# Designing a nanobody against a Lachnospiraceae cofactor biosynthesis protein

The target is a dinitrogenase iron-molybdenum cofactor biosynthesis domain-containing protein from Lachnospiraceae.

Target sequence: MSYRIAIGTIDGVEVTEHFGQGKSFQILEIDQQSDEIRLLGSIEVVHSEHCGSGHDENLIQEKIQAFLDWNVIAVIVKQIGPRSERMVTKNGIEVLVFSGKIADGLDKIKKFYKRRIF

Starting nanobody, numbered sequentially rather than by an antibody scheme: EVQLVESGGGLVQPGGSLRLSCAASGSGFRYLIMAWYRQAPGKGRELVAGIIGGRTTYYADSVKGRFTISRDNAKNTLYLQMNSLRPEDTAVYYCAFFGFSGSLDEEEEYWGQGTLVTVSS

Modelled complex:
Amino acid sequence: MSYRIAIGTIDGVEVTEHFGQGKSFQILEIDQQSDEIRLLGSIEVVHSEHCGSGHDENLIQEKIQAFLDWNVIAVIVKQIGPRSERMVTKNGIEVLVFSGKIADGLDKIKKFYKRRIF
Amino acid sequence: EVQLVESGGGLVQPGGSLRLSCAASGSGFRYLIMAWYRQAPGKGRELVAGIIGGRTTYYADSVKGRFTISRDNAKNTLYLQMNSLRPEDTAVYYCAFFGFSGSLDEEEEYWGQGTLVTVSS
């Protein structure tokens, strides 16, 4: 059994991104049985200044669509505002706030699932 | 606080069907796992079916092909459709919701009171 997590990160080591302003996410797949973690790809969201009336909502929706396309179940970010959080969770993606090393955050998620389903 | 209320249990003959419902209420509703568990008298609690991250379904081998888990997001309700019921399916069925309280440092779990399913000829 495997599942996919999006991580707001610019360096691939720590959770660095606030959701609203963050443009860089890594997509990781965790195999619960083997504990193997695979980097599947990344998301780089491009913000155009030319769409000056462009809403934070458009940027948020672009991120959400990318998460849906990757079949992500949760996103880990350093911080998120209430509106963005509601938009993400409305689409069936959990938002998890965490600061620190990505490996530590993933360890918590792996243990969480092992205690309950796997 | 989240409150979970199960309904739909009862007495049914082997081969019959039941649909369990779990209504969720309260604020701050977030879940990485939504699941049905069951506990037969004198036995440990076991996972029956789960929805992981709102999308991926999991079934115990003993119920695959007979039970279907589903969710109605608009009504915050979790369902378990149980078909081709057998005497060994007799148990108290619990719904459970698990997640984190805003941070990976605080896990949350919520359980219903349970609903009895009896399969007997």

Every structure and every effect on binding below comes from a computational model of the interface, and none is measured.

## Variant 1: L104V, D105S and E107M

In the binder's CDR3 loop, Leu104 nestles among target Leu96, Phe98, Gly105, Lys108 and Ile109. Binder Asp105 forms a salt bridge with target Lys108, while binder Glu107 pairs with target Arg115 and Arg116 and rests on Phe112.

With all three changed, the binder is predicted to bind far less readily, so the starting design remains the current lead. The model cannot place this variant reliably. Shortening a hydrophobic anchor while removing two acids beside a positively charged helix plausibly costs too much.

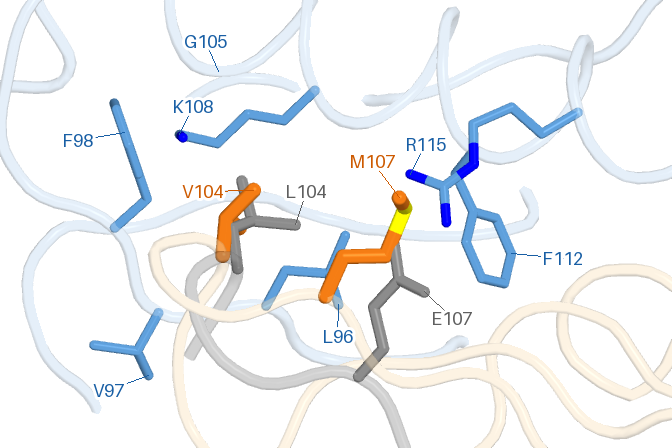
L104V and E107M near target Leu96, Phe98, Lys108, Phe112 and Arg115, with old side chains gray, new ones orange and target residues blue. Throughout, dashed lines are the polar contacts of just the one model drawn; the discussion ignores those that don't recur across predictions.

## Variant 2: R55G

Binder Arg55, in CDR2, donates a hydrogen bond to the backbone of target Asn91. In the modelled complex, R55G binds more favorably than the current lead and takes its place.

Gly55 makes no lasting contact, and binder Tyr58 leaves target Met1. However, binder Arg30 now meets target Thr89, and binder Gly102 gains a backbone hydrogen bond with target Val97. In this setting, the arginine's bond may be worth less than the fit gained elsewhere.

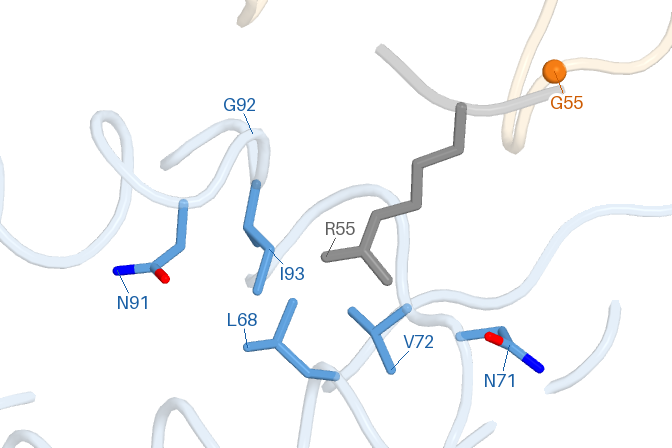
R55G beside target Asn71, Val72, Asn91 and Gly92.

## Variant 3: F29K and F98P

Binder Phe29, in CDR1, only grazes target Gly92, while binder Phe98, in CDR3, lies against target Phe112 and Arg116. The predicted consequence of changing both is greatly weakened binding, and neither change is kept.

Lys29 finds no stable partner and Pro98 keeps the same neighbors, so the contacts explain little. Proline lacks a backbone NH and may distort the base of CDR3, though this pair cannot isolate that effect.

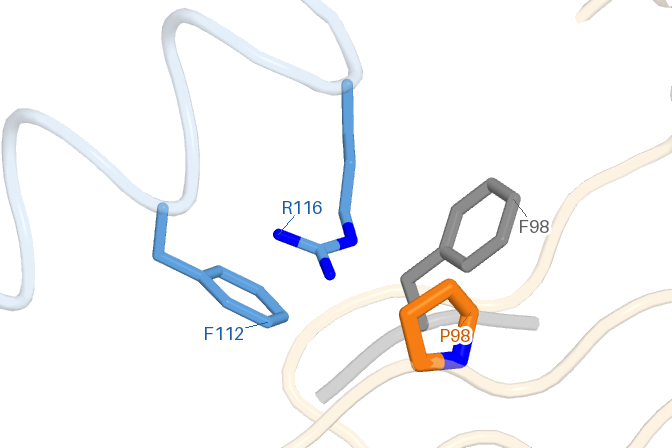
F98P beside target Phe112 and Arg116.

## Variant 4: G99I and E107W

Binder Gly99 brushes target Phe112, and binder Glu107 rests on that ring while pairing with target Arg115 and Arg116. Carrying both changes, the binder is expected to engage the target far less readily, and the current lead stands.

No dependable pose emerges. Tryptophan cannot supply the negative charge that suits the arginines, and isoleucine may crowd a spot that had no side chain.

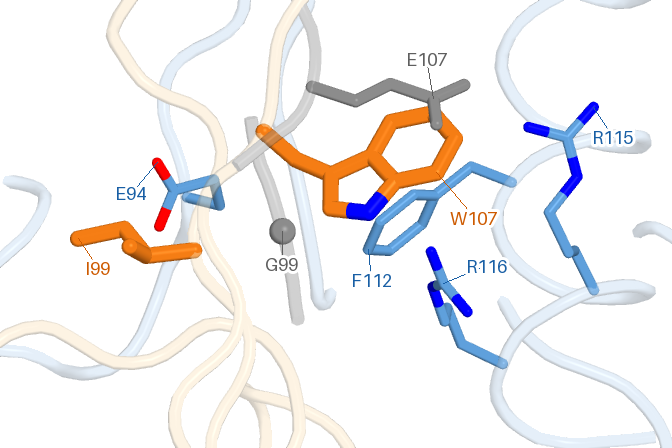
E107W and G99I with target Glu94, Phe112, Arg115 and Arg116.

## Variant 5: F29I, G54K and L104T

Binder Phe29 and Gly54 lightly touch target Gly92 and Ile73, respectively. Binder Leu104 fills its pocket, which now includes target Ile76, and bonds backbone to backbone with target Val97. In the model, this variant binds far less favorably than the current lead and is dropped.

Lys54 hydrogen bonds to target Leu68 and Asn71, but Ile29 has no steady partner and Thr104 merely skims target Val97. Backbone bonds from binder Leu32 and Gly102 also disappear. A small polar residue probably cannot anchor CDR3 as leucine does.

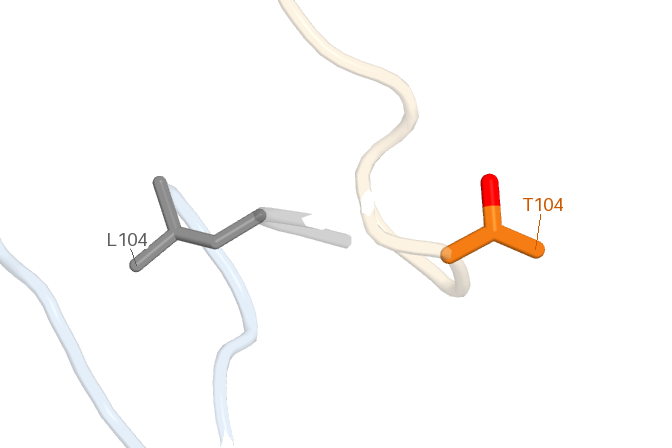
L104T with the old binder laid onto the new pose, where no target residue is near enough to draw.

## Variant 6: G53A, G54A and G102T

Binder Gly53 and Gly54 sit lightly against target Ile73, with Gly53 also near target Tyr113. Binder Gly102 bonds to the backbone of target Val97. The computed consequence of replacing these glycines is weakened binding, so they stay.

Ala53 settles against target Ile73 and Ala54 makes only glancing contact, while Thr102 loses the backbone bond. A branched side chain may hinder pairing with the target strand, at a cost the added methyl groups in CDR2 do not repay.

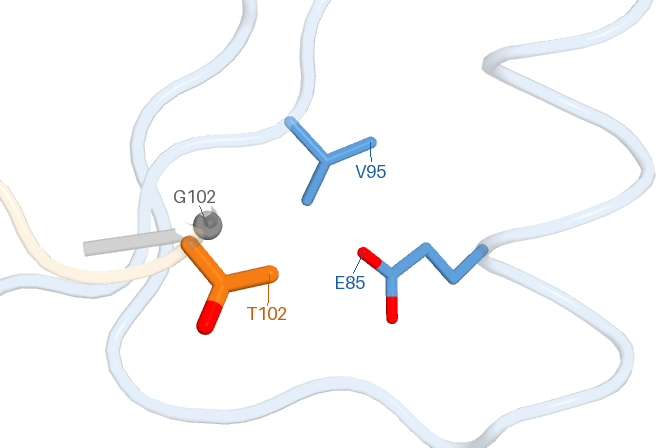
G102T near target Glu85 and Val95.

## Variant 7: F98W

This change enlarges binder Phe98, the ring lying against target Phe112 and Arg116. With tryptophan there, the binder is predicted to bind less readily, and phenylalanine is retained.

Trp98 touches the same residues, but Leu47 in the binder's framework loses target Ile117. The larger ring may nudge the end of the target away from the framework.

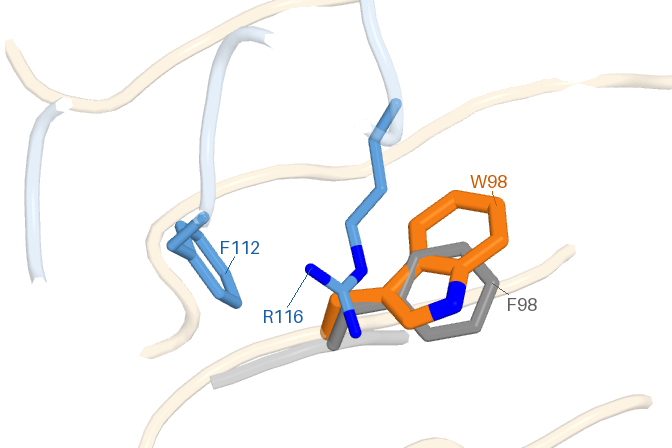
F98W against target Phe112 and Arg116.

## Variant 8: G102R and L104A

Binder Gly102 and Leu104 both bond to the backbone of target Val97, and the leucine fills the pocket between strand and helix. The modelled variant binds far less favorably than the current lead and is set aside.

Arg102 gains a salt bridge with target Glu85, but Ala104 hardly reaches the target and both backbone bonds vanish. Binder Asp105 also loses target Lys108, and binder Arg30 loses target Thr89. A new charge pair seems a poor trade for a well-seated loop.

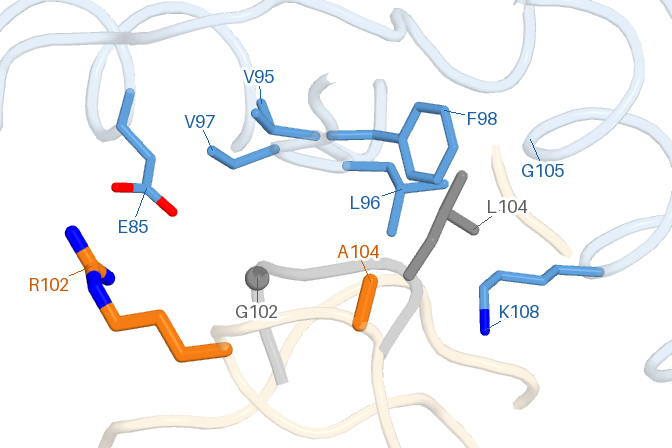
L104A and G102R with target Glu85, Leu96, Val97, Phe98 and Lys108.

## Variant 9: G102M and D105W

Binder Gly102 pairs with the backbone of target Val97, and binder Asp105 with the charge of target Lys108. The expected consequence of these changes is much weaker binding, so neither carries forward.

Trp105 lies against target Phe98 and Lys108 but cannot form a salt bridge. Met102 loses the backbone bond, and binder Arg30 leaves target Thr89. Added hydrophobic bulk apparently does not replace the polar links here.

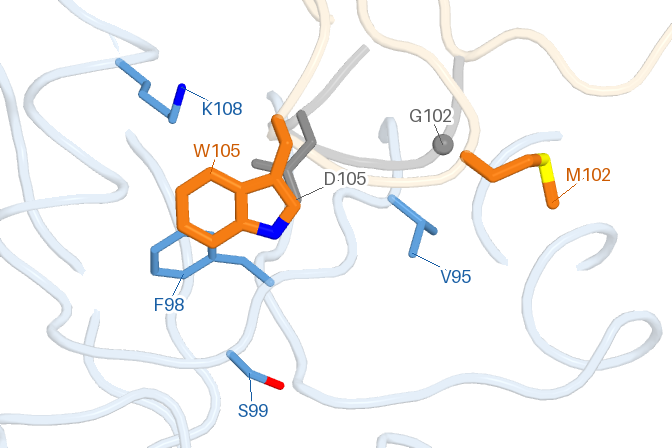
D105W and G102M near target Val95, Phe98, Ser99 and Lys108.

## Variant 10: F100W

Binder Phe100, in CDR3, spans Leu96 on a target strand and Phe112 on a target helix. With F100W alone, the binder is predicted to bind far less readily, and the current lead holds.

Trp100 keeps both partners. Binder Leu32 gains target Leu96 but loses its backbone hydrogen bond to target Tyr113, and binder Gly54 gains a backbone bond with target Gly92. These shifts suggest that the bigger ring displaces its neighbors, though they do not fully explain so large a loss.

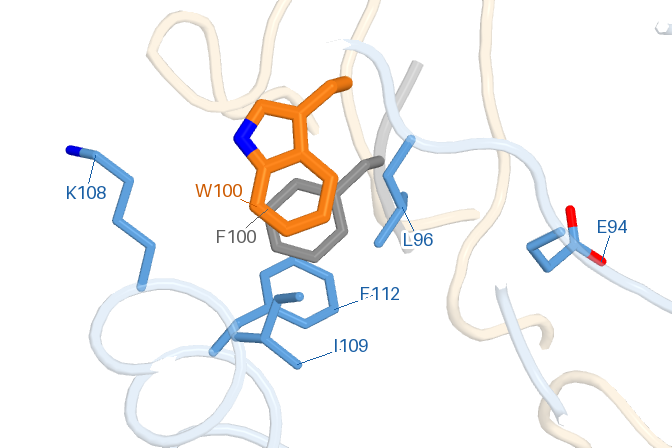
F100W among target Glu94, Leu96, Ile109 and Phe112.

## Variant 11: F29P, F100V and G102K

Binder Phe29 grazes target Gly92, binder Phe100 contacts target Leu96 and Phe112, and binder Gly102 bonds to target Val97. In the computed complex, this variant binds far less favorably than the current lead and is discarded.

Pro29 has no stable contact, and Val100 no longer reaches target Leu96. Lys102 keeps the backbone bond, so glycine is not essential for it, and adds a salt bridge to target Glu85. Among other gains and losses, binder Tyr37 and Tyr58 release target Arg116 and Ile117. Valine may be too short to span strand and helix, although proline could also disturb CDR1.

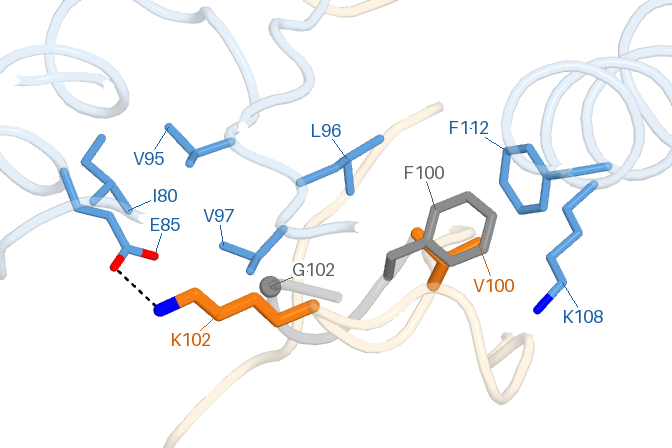
G102K and F100V with target Glu85, Leu96, Val97 and Phe112.

## Variant 12: F29S, L32M and I33L

In the binder's CDR1, Phe29 skims target Gly92. Binder Leu32 contacts target Glu94, Phe112 and Tyr113, while binder Ile33 contacts target Phe112, Tyr113, Arg116 and Ile117. The predicted consequence is strengthened binding, and all three changes join R55G in the current lead.

Met32 keeps leucine's contacts, including the backbone bond to target Tyr113, and also reaches target Ala74. Leu33 retains only target Arg116 and Ile117, Ser29 has no steady partner, and binder Ile52 gains target Tyr3. Flexible methionine may fill its hollow better, but the credit cannot be divided among the three.

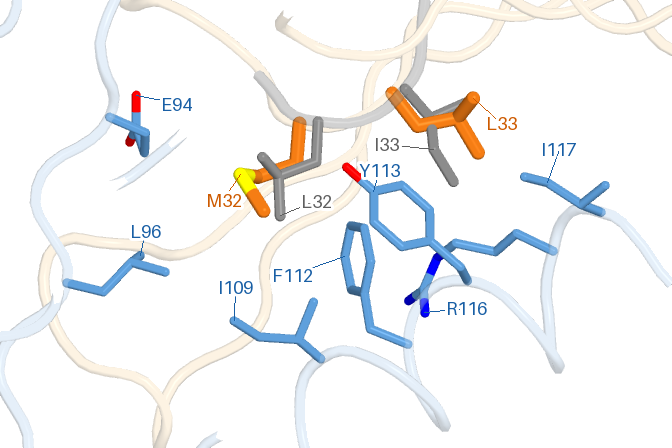
L32M and I33L beside target Glu94, Phe112, Tyr113, Arg116 and Ile117.

## Variant 13: M32P, F98A and S103T

Binder Met32 sits among target Ala74, Glu94, Phe112 and Tyr113. Binder Phe98 meets target Phe112 and Arg116, and binder Ser103 brushes target Val97. With these three replaced, the binder is expected to bind far less readily, so the current lead is unchanged.

Pro32 keeps its backbone bond but packs only against target Glu94. Ala98 and Thr103 keep their neighbors, and binder Leu33 gains target Phe112. Reduced hydrophobic cover over the target's aromatic rings is a likely cause.

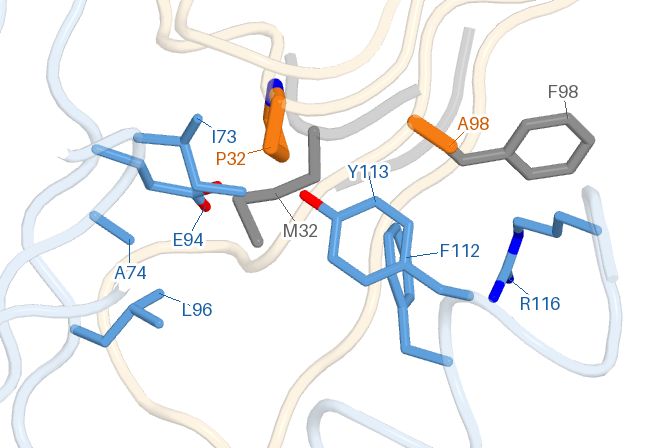
M32P and F98A near target Ala74, Glu94, Phe112, Tyr113 and Arg116.

## Variant 14: M32G and S103T

Binder Met32 gives up the side chain that reaches target Ala74, Phe112 and Tyr113, and binder Ser103, beside target Val97, again becomes threonine. In the model, the pair binds far less favorably than the current lead and is not kept.

Gly32 makes only a backbone hydrogen bond to target Glu94, while Thr103 remains peripheral. Neighboring CDR1 residues pick up contacts, but binder Ile52 and Leu104 lose target Tyr3 and Ile76. The missing methionine is the likelier cause, though the threonine is not tested separately.

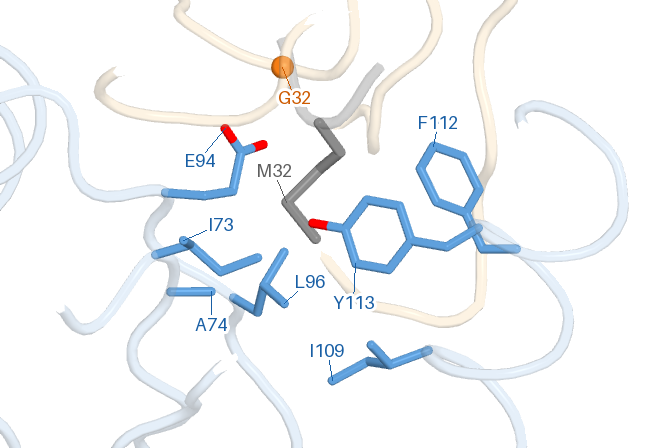
M32G among target Ala74, Glu94, Phe112 and Tyr113.

## Variant 15: L104W

Binder Leu104 sits among target Ile76, Leu96, Phe98, Gly105 and Ile109, with its backbone bonded to target Val97. The computed consequence of L104W is greatly weakened binding, and leucine stays.

Trp104 touches the whole pocket and adds a backbone hydrogen bond to target Lys108. Yet both backbone bonds to target Val97 are lost, along with binder Asp105's salt bridge and binder Met32's contact with target Ala74. The oversized ring probably levers CDR3 off the strand.

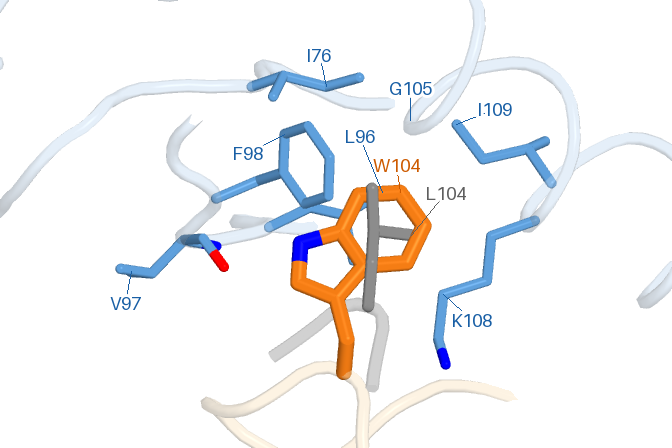
L104W among target Ile76, Leu96, Val97, Phe98, Lys108 and Ile109.

## Variant 16: F98W and G99M

Binder Phe98 rests on target Phe112 and Arg116, and binder Gly99 just reaches that same Phe112. With both enlarged, the binder is predicted to bind less readily, and the variant is dropped.

Trp98 keeps its partners, while Met99 only grazes target Glu94. Binder Glu109 loses its salt bridge to target Arg116, and binder Leu104 trades target Ile76 for Lys108. As with F98W alone, extra bulk seems to unsettle nearby contacts.

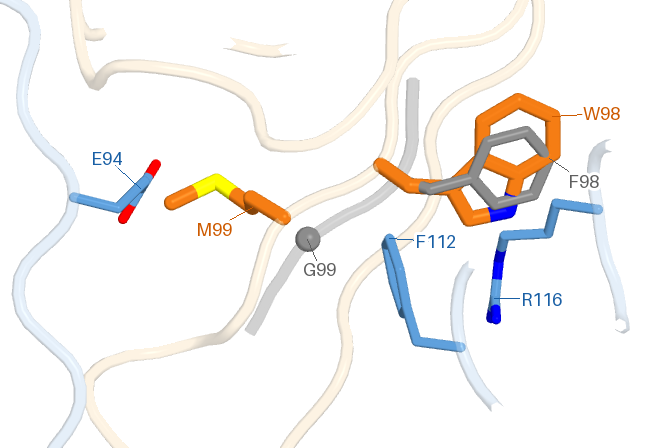
F98W and G99M with target Glu94, Phe112 and Arg116.

## Variant 17: G55R and Y58F

In CDR2, binder Gly55 has no lasting contact, and binder Tyr58 lies against target Ile117. In the modelled complex, this variant binds more favorably than the current lead and replaces it.

The restored Arg55 finds different partners from the starting design's. It hydrogen bonds to target Asn71 and the backbones of Val72 and Gly92, and lies along Ile73. Phe58 contacts target Met1 and Ile117, and binder Ile52 also gains Ile117. Arginine's value seems to depend on how its surroundings position it, although Y58F could account for some or all of the gain.

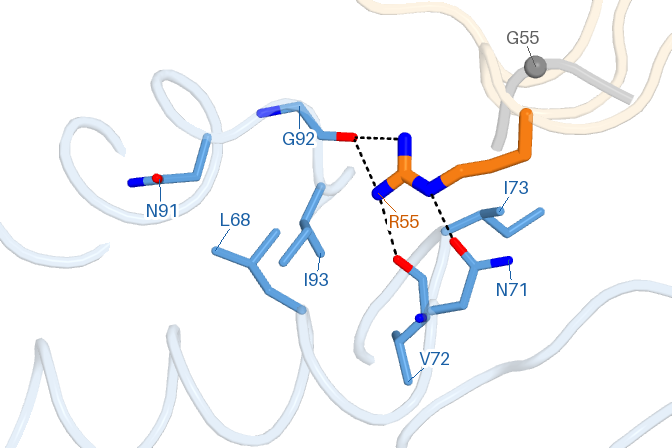
G55R beside target Asn71, Val72, Ile73 and Gly92.

## The final design

Variant 17 is the best overall, with far better predicted binding than the start and a confidently modelled interface. It carries F29S, L32M, I33L and Y58F, with position 55 back at arginine.

Final sequence: EVQLVESGGGLVQPGGSLRLSCAASGSGSRYMLMAWYRQAPGKGRELVAGIIGGRTTFYADSVKGRFTISRDNAKNTLYLQMNSLRPEDTAVYYCAFFGFSGSLDEEEEYWGQGTLVTVSS

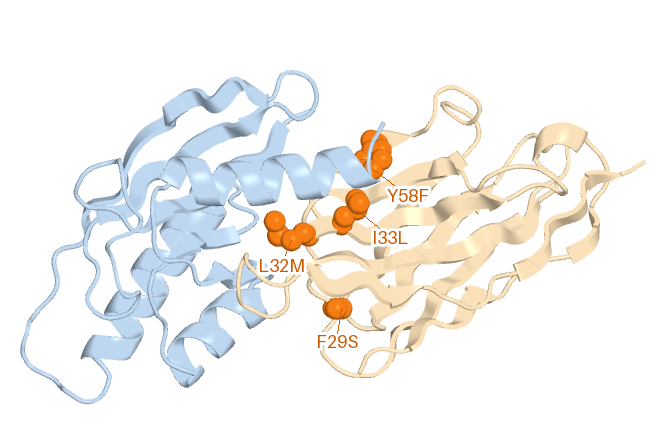
The final complex, with the target pale blue, the binder pale orange and side chains that differ from the start as orange spheres.

## What this target wants from a binder

The predictions favor closely sized hydrophobic side chains between the target's strand and helix. Binder position 104 prefers leucine in the pocket around target Leu96, Phe98 and Ile109. Binder positions 98 and 100 prefer phenylalanine against target Phe112. Tryptophan alone lowers predicted binding at each, and smaller residues appear only in losing combinations.

Around this core, the favored designs keep the backbones of binder Gly102 and Leu104 paired with target Val97. They also keep binder Asp105, Glu107 and Glu109 facing target Lys108, Arg115 and Arg116.

In CDR1, the model favors a long, flexible Met32 together with Leu33 and a small Ser29. In CDR2, it favors Phe58 near target Met1 and Ile117, together with an Arg55 placed to reach the target's loop backbone. Binder framework residues Tyr37 and Leu47 help hold target Arg116 and Ile117.

The predictions argue against stripping the side chain from binder position 32, replacing the CDR3 acids with hydrophobic residues, and adding bulk that gains contacts at the expense of the backbone pairing.